The target is nitrogen regulatory protein P-II, a signalling protein that helps control nitrogen metabolism. The site is a largely helical face with an adjoining loop, and the binder is an antibody Fv with a heavy chain (HC) and a light chain (LC).

Target sequence: MYEIKAYVREVMAEHVVDALAKVKGVASIAVVSLNEFGHLVGDESPLEKVKMVKLEVDVATDDVAGEVVELIVRTGRTQDGHPGDGKVLVSRLVRAVRIEDGETGESALEPASS

Starting design: VH: QVQLVQSGAEVKKPGASVKVSCKASGYTKNHLAMHWVRQAPGQGLEWMGRILIDFGWTKYAPRLQDRVTMTRDTSTSTVYMELSSLRSEDTAVYYCARGPRLDLIYWGQGTTVTVSS VL: DVVMTQSPLSLPVTLGQPASISCKSSQSLVDSLGRNYLNWFQQRPGQSPRRLIYWASNRASGVPDRFSGSGSGTDFTLKISRVEAEDVGVYYCMQGYQTRLTFGQGTRLEIK

Modelled complex:
Amino acid sequence: MYEIKAYVREVMAEHVVDALAKVKGVASIAVVSLNEFGHLVGDESPLEKVKMVKLEVDVATDDVAGEVVELIVRTGRTQDGHPGDGKVLVSRLVRAVRIEDGETGESALEPASS
Amino acid sequence: QVQLVQSGAEVKKPGASVKVSCKASGYTKNHLAMHWVRQAPGQGLEWMGRILIDFGWTKYAPRLQDRVTMTRDTSTSTVYMELSSLRSEDTAVYYCARGPRLDLIYWGQGTTVTVSS
Amino acid sequence: DVVMTQSPLSLPVTLGQPASISCKSSQSLVDSLGRNYLNWFQQRPGQSPRRLIYWASNRASGVPDRFSGSGSGTDFTLKISRVEAEDVGVYYCMQGYQTRLTFGQGTRLEIK
């Protein structure tokens, strides 16, 4: 069980969400708009504000997690890649509980209905 | 400058297993996956699967899923592909290939595996 | 799985003349950004495959400008403006839209 956090450029976010929505095993996608301060241009640049979107996806299995990571990296990169395109963070989940019915573990992260 | 060097040619009998290695040199930290592609004599390219190297997570072609295993040793920058229950139709050149975006940019030299009785 | 279909499978060409190879996919390879996850590879006799084109139309580093790719969705074309002797080999299209990659059958380019 994994939590996957992605920081992507605001202009790319809808395309990444559209791609993730098609992945079997992704039940929901949390979307948070934010401003990120980073060095975008070489060693001389000051911190610059960039409009970013944080995406959070919880997945039950290694197979789905791998597909999600690859898809975010593939879709979220501008052209051949630029500084500030973002990052993907993967965390192992120890436990999950679905509020609706108390379902636990991997089944708590899977889509509830067909 | 990335280079992929594979283990040497192998001759196997039907029912045996083969394990092919692929050692990477150069900067590969931004190369998420290692892919394996095979080519039977006079035939086209067949994707066998890939491993996400830092995670150890694998995805295999459905036709090979129950016979192929991919592993890695990050300490030696080496990826392994093992194919079990070999048949004569598994006679092929086996390639490893790698790149930063599921791309197959850098290719190994190929490993010939011959399966004959 | 996405099926990739190439035509022709054999392509004899006169030196210095153009060549064109078609690749069709069983489903669309374009995402909402307009990116087409279609690659072209060249395999010279006795060599490992080499990437020529990515995202349908982008030349890979070190690939001569006589190679060009075009197309979108399900229909793609590789063109060689003037065939040279070193272009002999087999050309493959490959879809990278899905995690499970698939190749076309290959097109053997030969000099007449």

All structures and binding effects described here come from computation, not experiment. Numbering is sequential along each chain, and residues without an HC or LC label belong to the target.

## Mutant 1: HC 102

Lysine goes in place of HC Leu102, which rests against Glu70. With this swap, the predicted verdict is impaired binding relative to the start. The mutant has no reliable pose, so contacts cannot explain why, though partly burying a charge may be costly.

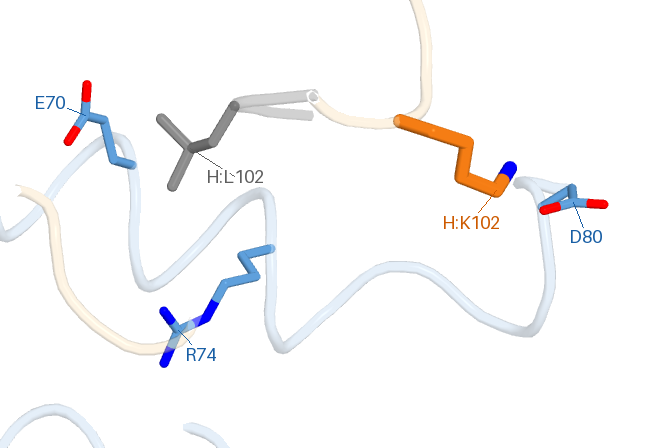
Lysine (orange) in place of HC Leu102 (gray), overlaid on the earlier pose, with the target's Glu70, Arg74 and Asp80 in blue. Here and below, any dashes link polar atoms that lie close in one sampled model; the text counts only contacts that most of the models share.

## Mutant 2: LC 33

LC Leu33 touches Met12 and His15. When alanine takes its place, the modelled complex is tighter, and this becomes the working design. Alanine sits against His15 and hydrogen-bonds to it through the backbone, while HC Asp103 gains a salt bridge to Arg77. A smaller side chain probably lets the loop settle more comfortably.

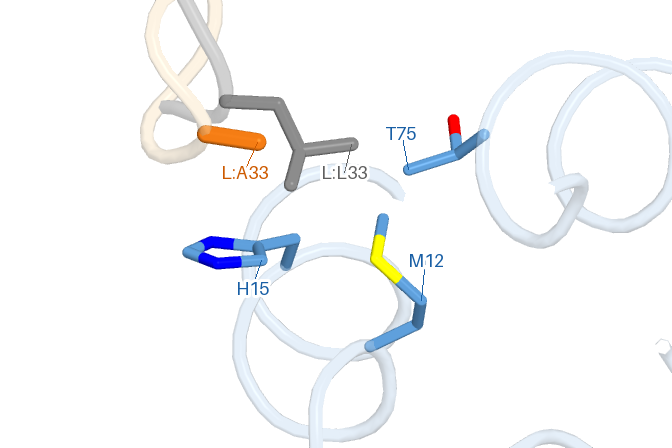
Alanine in place of LC Leu33, with Met12, His15 and Thr75.

## Mutant 3: LC 32

This mutant has arginine in place of LC Ser32, a hydrogen-bond partner of His15 and Asp18. It is predicted to perform worse than the working design. Arginine forms salt bridges with Glu14 and Asp18 but loses the His15 bond, suggesting that surface charge pairs do not make up for serine's close fit.

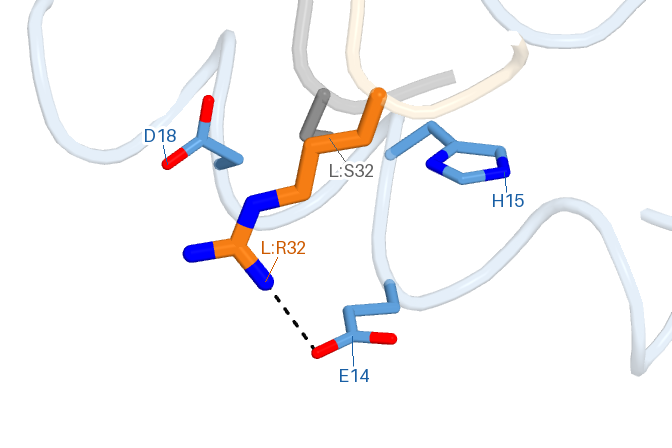
Arginine in place of LC Ser32, with Glu14, His15 and Asp18.

## Mutant 4: HC 102

HC Leu102 now lies against both Glu70 and Arg74. With threonine in its place, predicted engagement is far worse than the working design's. No dependable pose emerges, but a short, polar side chain may cover the carbon stems of these residues poorly.

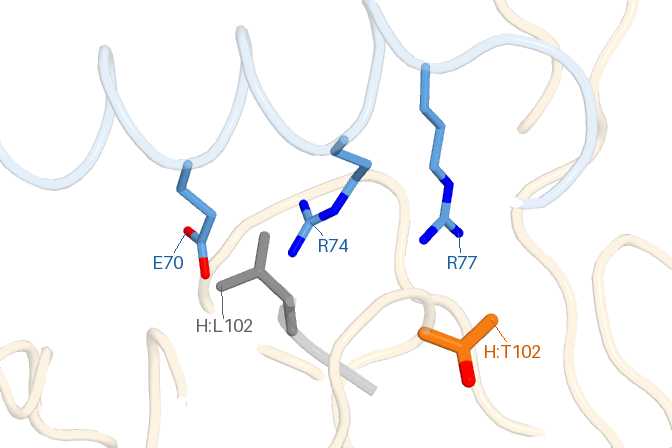
Threonine in place of HC Leu102, overlaid on the earlier pose, with Glu70, Arg74 and Arg77.

## Mutant 5: LC 35

LC Arg35 hydrogen-bonds to the backbone of Thr75 and Arg77. If phenylalanine is put in its place, the computed verdict is a large impairment. The pose is too uncertain to interpret, although a rigid ring may fit badly beside the target loop.

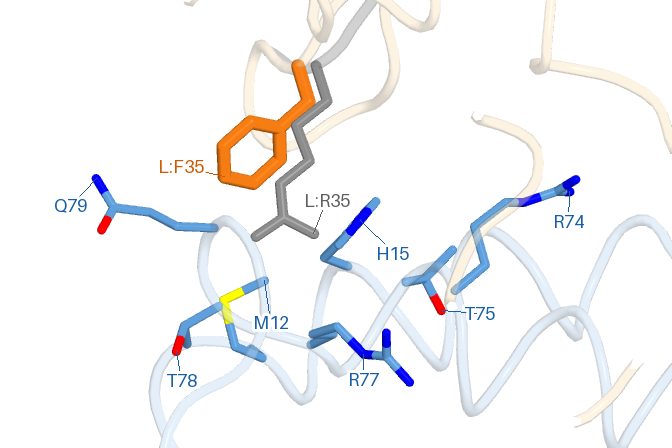
Phenylalanine in place of LC Arg35, with Thr75, Arg77 and Gln79.

## Mutant 6: HC 57

HC Trp57 spreads across Tyr2, Asp62, Ala65 and Gly66. When isoleucine stands in its place, the modelled complex is much weaker. Only the Asp62 contact survives, and LC hydrogen bonds to His15, Asp18 and Lys22 disappear. The small Ala65 and Gly66 likely leave a flat patch that suits a broad ring.

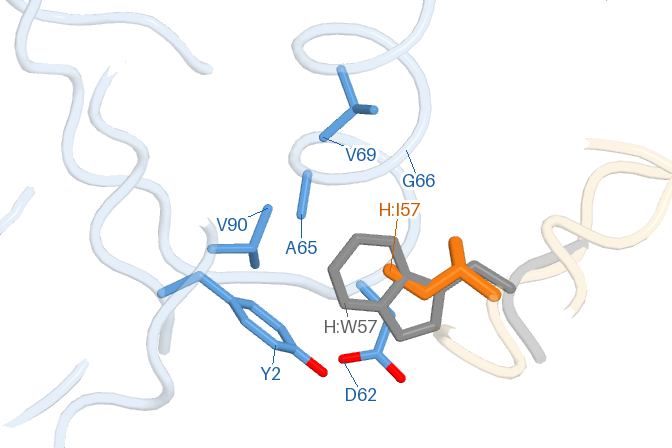
Isoleucine in place of HC Trp57, with Tyr2, Asp62, Ala65 and Gly66.

## Mutant 7: HC 101

Tyrosine goes in place of HC Arg101, which touches Val73 and Arg77 and holds Asp80 through a salt bridge and a hydrogen bond. The mutant is predicted to perform far better and becomes the working design, retaining LC Ala33.

Tyrosine keeps the packing against Val73 and Arg77 but gives up Asp80, and HC Arg50 and HC Leu52 gain packing against Glu70. A neutral ring probably helps by covering the same surface without putting a positive charge beside Arg77.

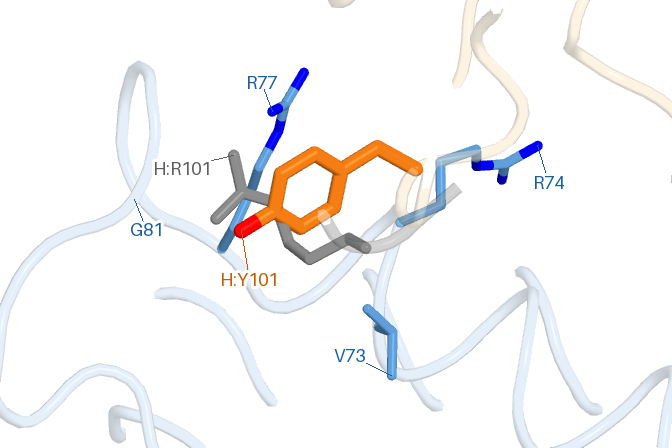
Tyrosine in place of HC Arg101, the old binder overlaid on the new pose, with Val73, Arg74, Arg77 and Gly81.

## Mutant 8: LC 97

LC Tyr97 hydrogen-bonds to Lys22 and, through its backbone, to Arg74. With asparagine in its place, the target is expected to be engaged less well. The backbone bond persists while the Lys22 bond goes, perhaps because asparagine is too short to reach.

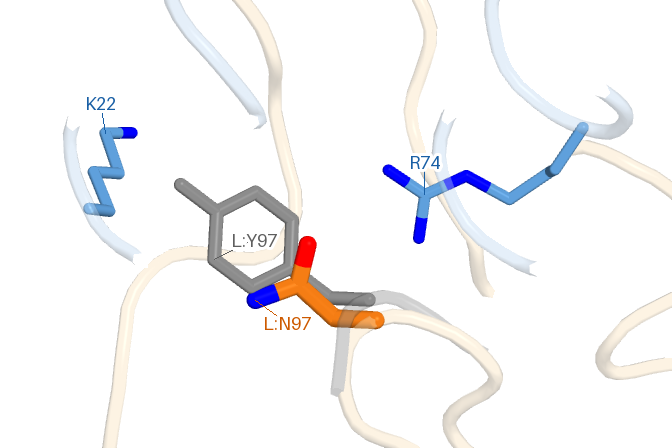
Asparagine in place of LC Tyr97, with Lys22 and Arg74.

## Mutant 9: HC 50

HC Arg50 lies against Glu70 and forms a salt bridge with it. If lysine takes its place, the predicted verdict is essentially no change, and the working design keeps arginine. Lysine preserves both interactions, so either positive side chain seems adequate.

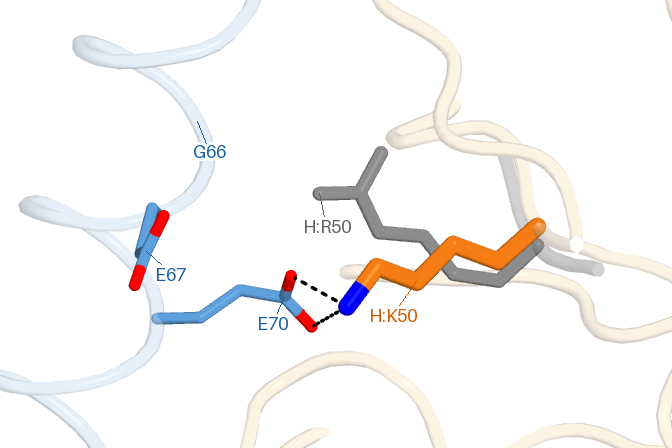
Lysine in place of HC Arg50, with Gly66, Glu67 and Glu70.

## Mutant 10: LC 33

When valine is introduced in place of LC Ala33, which touches and hydrogen-bonds to His15, the modelled complex is about as tight, and alanine stays. Valine still meets His15 but lacks the backbone bond, so modest size may matter more than that bond.

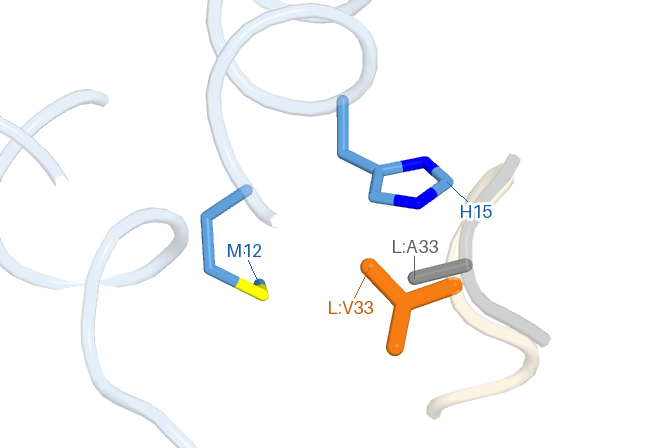
Valine in place of LC Ala33, with Met12 and His15.

## Mutant 11: LC 35

This swap puts tryptophan in place of LC Arg35, which bonds to the backbone of Thr75 and Arg77. The mutant is predicted to perform far worse than the working design. Tryptophan leans on Gln79 instead, and HC Leu102 loses contact with Arg74. The bulky ring may disturb the surrounding fit.

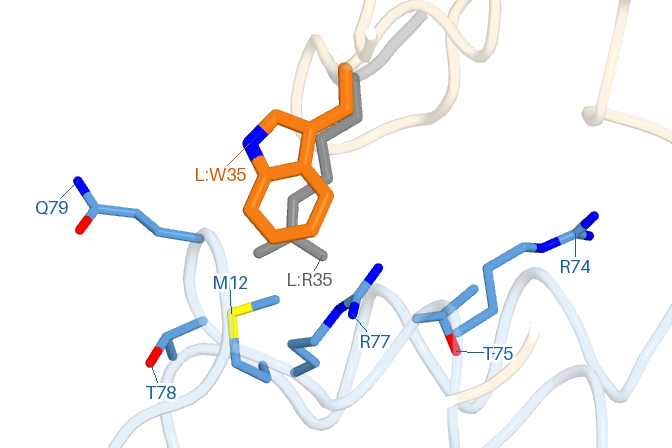
Tryptophan in place of LC Arg35, with Thr75, Arg77 and Gln79.

## Mutant 12: HC 57

With leucine in place of HC Trp57, the ring covering Tyr2, Asp62, Ala65 and Gly66, computed engagement is much poorer. Leucine reaches all of these except Tyr2. Hydrophobicity alone appears insufficient without tryptophan's breadth and reach.

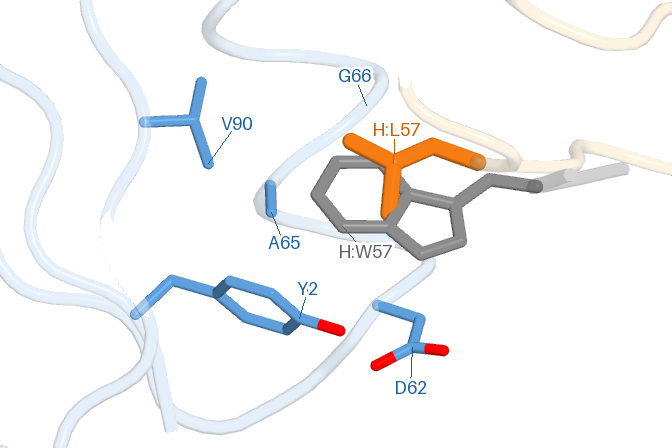
Leucine in place of HC Trp57, with Tyr2, Asp62, Ala65 and Gly66.

## Mutant 13: LC 37

LC Tyr37 rests against Arg74. If threonine goes in its place, binding is predicted to suffer greatly. Threonine only grazes Arg74, and the LC contacts around His15 rearrange. Aromatic rings pair well with arginine's flat, charged tip, which may be what is missing here.

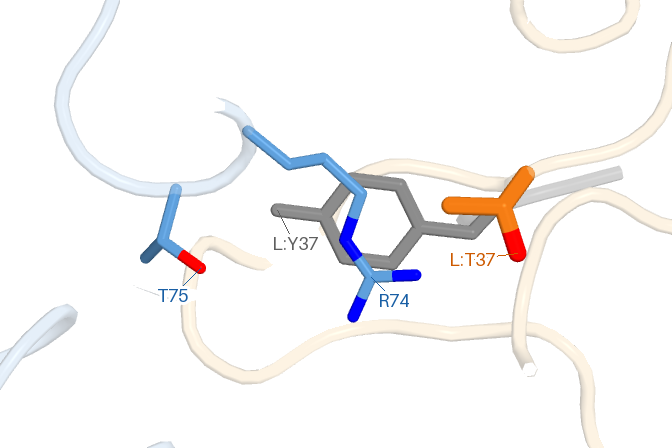
Threonine in place of LC Tyr37, with Arg74 and Thr75.

## Mutant 14: LC 35

When valine is put in place of LC Arg35, the backbone partner of Thr75 and Arg77, the modelled complex is about equally tight, and arginine is kept. Valine makes no lasting contact with the target, while HC Tyr101 gains a hydrogen bond to Arg77 and LC Tyr54 gains one to Asp80. Arginine's bonds thus look dispensable, which points to bulk as the trouble with the aromatic swaps.

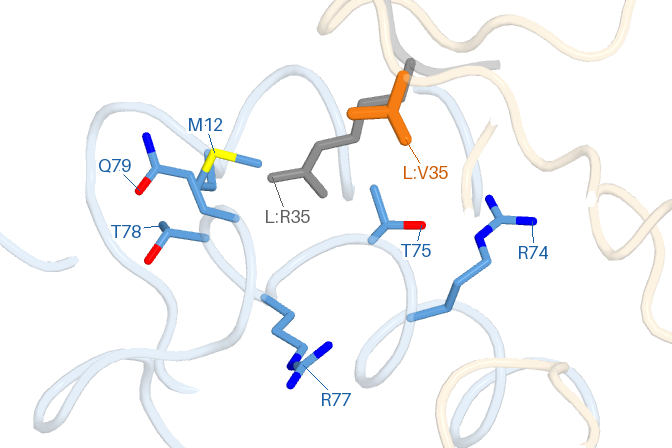
Valine in place of LC Arg35, with Thr75, Arg77 and Gln79.

## Mutant 15: HC 57

Serine goes in place of HC Trp57, which spans Tyr2, Asp62, Ala65 and Gly66. The mutant is predicted to fall far below the working design. Serine touches only Asp63. HC Phe55 picks up Ala65, Gly66 and Val69, but apparently cannot make up for the missing ring.

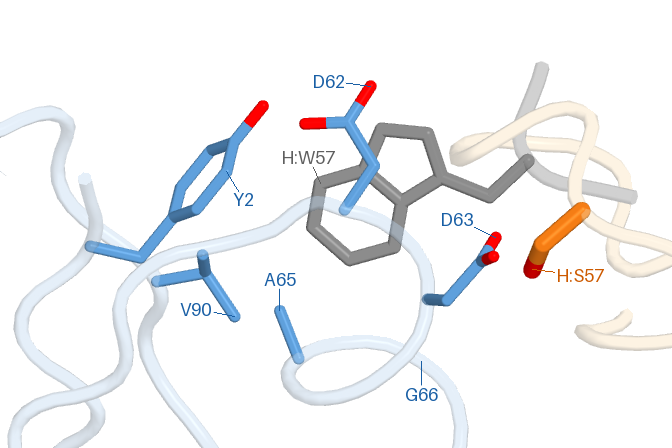
Serine in place of HC Trp57, with Tyr2, Asp62, Asp63, Ala65 and Gly66.

## Mutant 16: LC 37

With arginine in place of LC Tyr37, the ring beside Arg74, expected engagement is far worse than the working design's. The new side chain still touches Arg74 and bonds to its backbone, but brings two positive charges together. Repulsion probably compounds the loss of the ring.

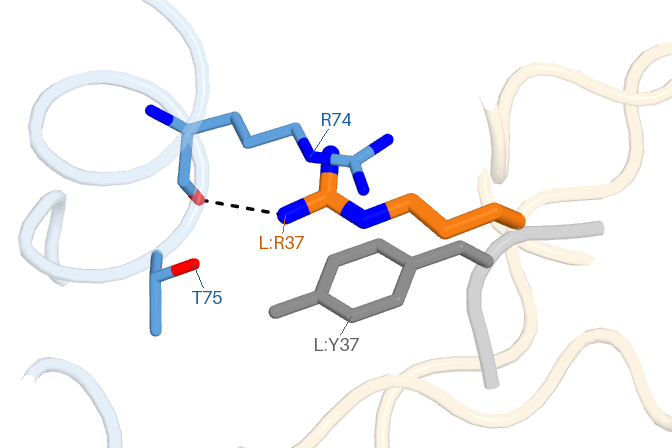
Arginine in place of LC Tyr37, with Arg74 and Thr75.

## Mutant 17: HC 55

HC Phe55 contacts Val90. If isoleucine takes its place, the computed verdict is weaker binding. Isoleucine has no consistent contact with the target, probably because it lacks phenylalanine's reach.

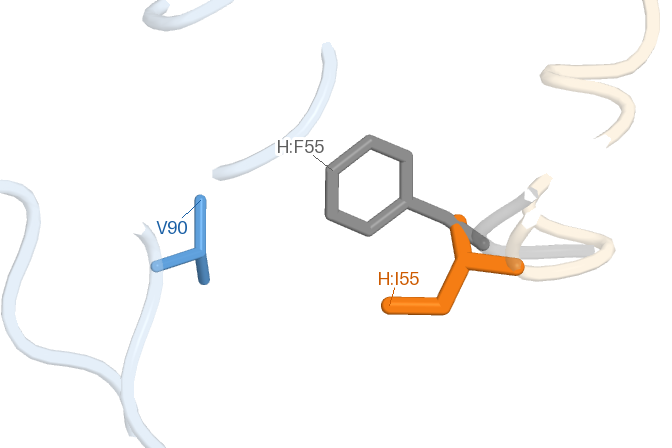
Isoleucine in place of HC Phe55, with Val90.

## What the predictions favor

The best design of the series has alanine in place of LC Leu33 and tyrosine in place of HC Arg101. It is predicted to bind far better than the start, and its interface is modelled with confidence.

Final design: VH: QVQLVQSGAEVKKPGASVKVSCKASGYTKNHLAMHWVRQAPGQGLEWMGRILIDFGWTKYAPRLQDRVTMTRDTSTSTVYMELSSLRSEDTAVYYCARGPYLDLIYWGQGTTVTVSS VL: DVVMTQSPLSLPVTLGQPASISCKSSQSLVDSAGRNYLNWFQQRPGQSPRRLIYWASNRASGVPDRFSGSGSGTDFTLKISRVEAEDVGVYYCMQGYQTRLTFGQGTRLEIK

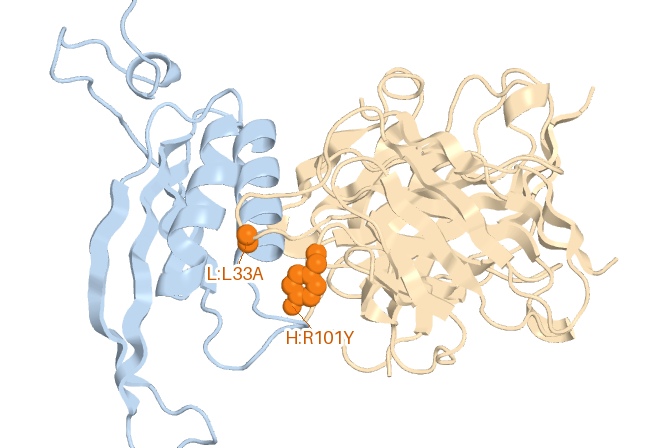
The whole final complex, with the target pale blue, the binder pale orange and the side chains of LC Ala33 and HC Tyr101 as orange spheres.

Although the site is rich in charge, the predictions favor aromatic and nonpolar packing at its main contacts. These are HC Trp57 across Tyr2 and the helix at Ala65 and Gly66, LC Tyr37 against Arg74, HC Tyr101 over Val73 and Arg77, and HC Leu102 along Glu70 and Arg74. HC Phe55 and LC Tyr97 extend the interface to Val90 and Lys22. Around them, the models favor serine at LC 32 and a small alanine or valine at LC 33. They accept arginine or lysine at HC 50 opposite Glu70, and arginine or valine at LC 35.

The predictions argue against trading the contacting rings for smaller side chains, making HC 102 polar or putting a bulky aromatic at LC 35. They also disfavor arginine at LC 32, despite its salt bridges, and at LC 37 or HC 101, where it meets the target's own arginines.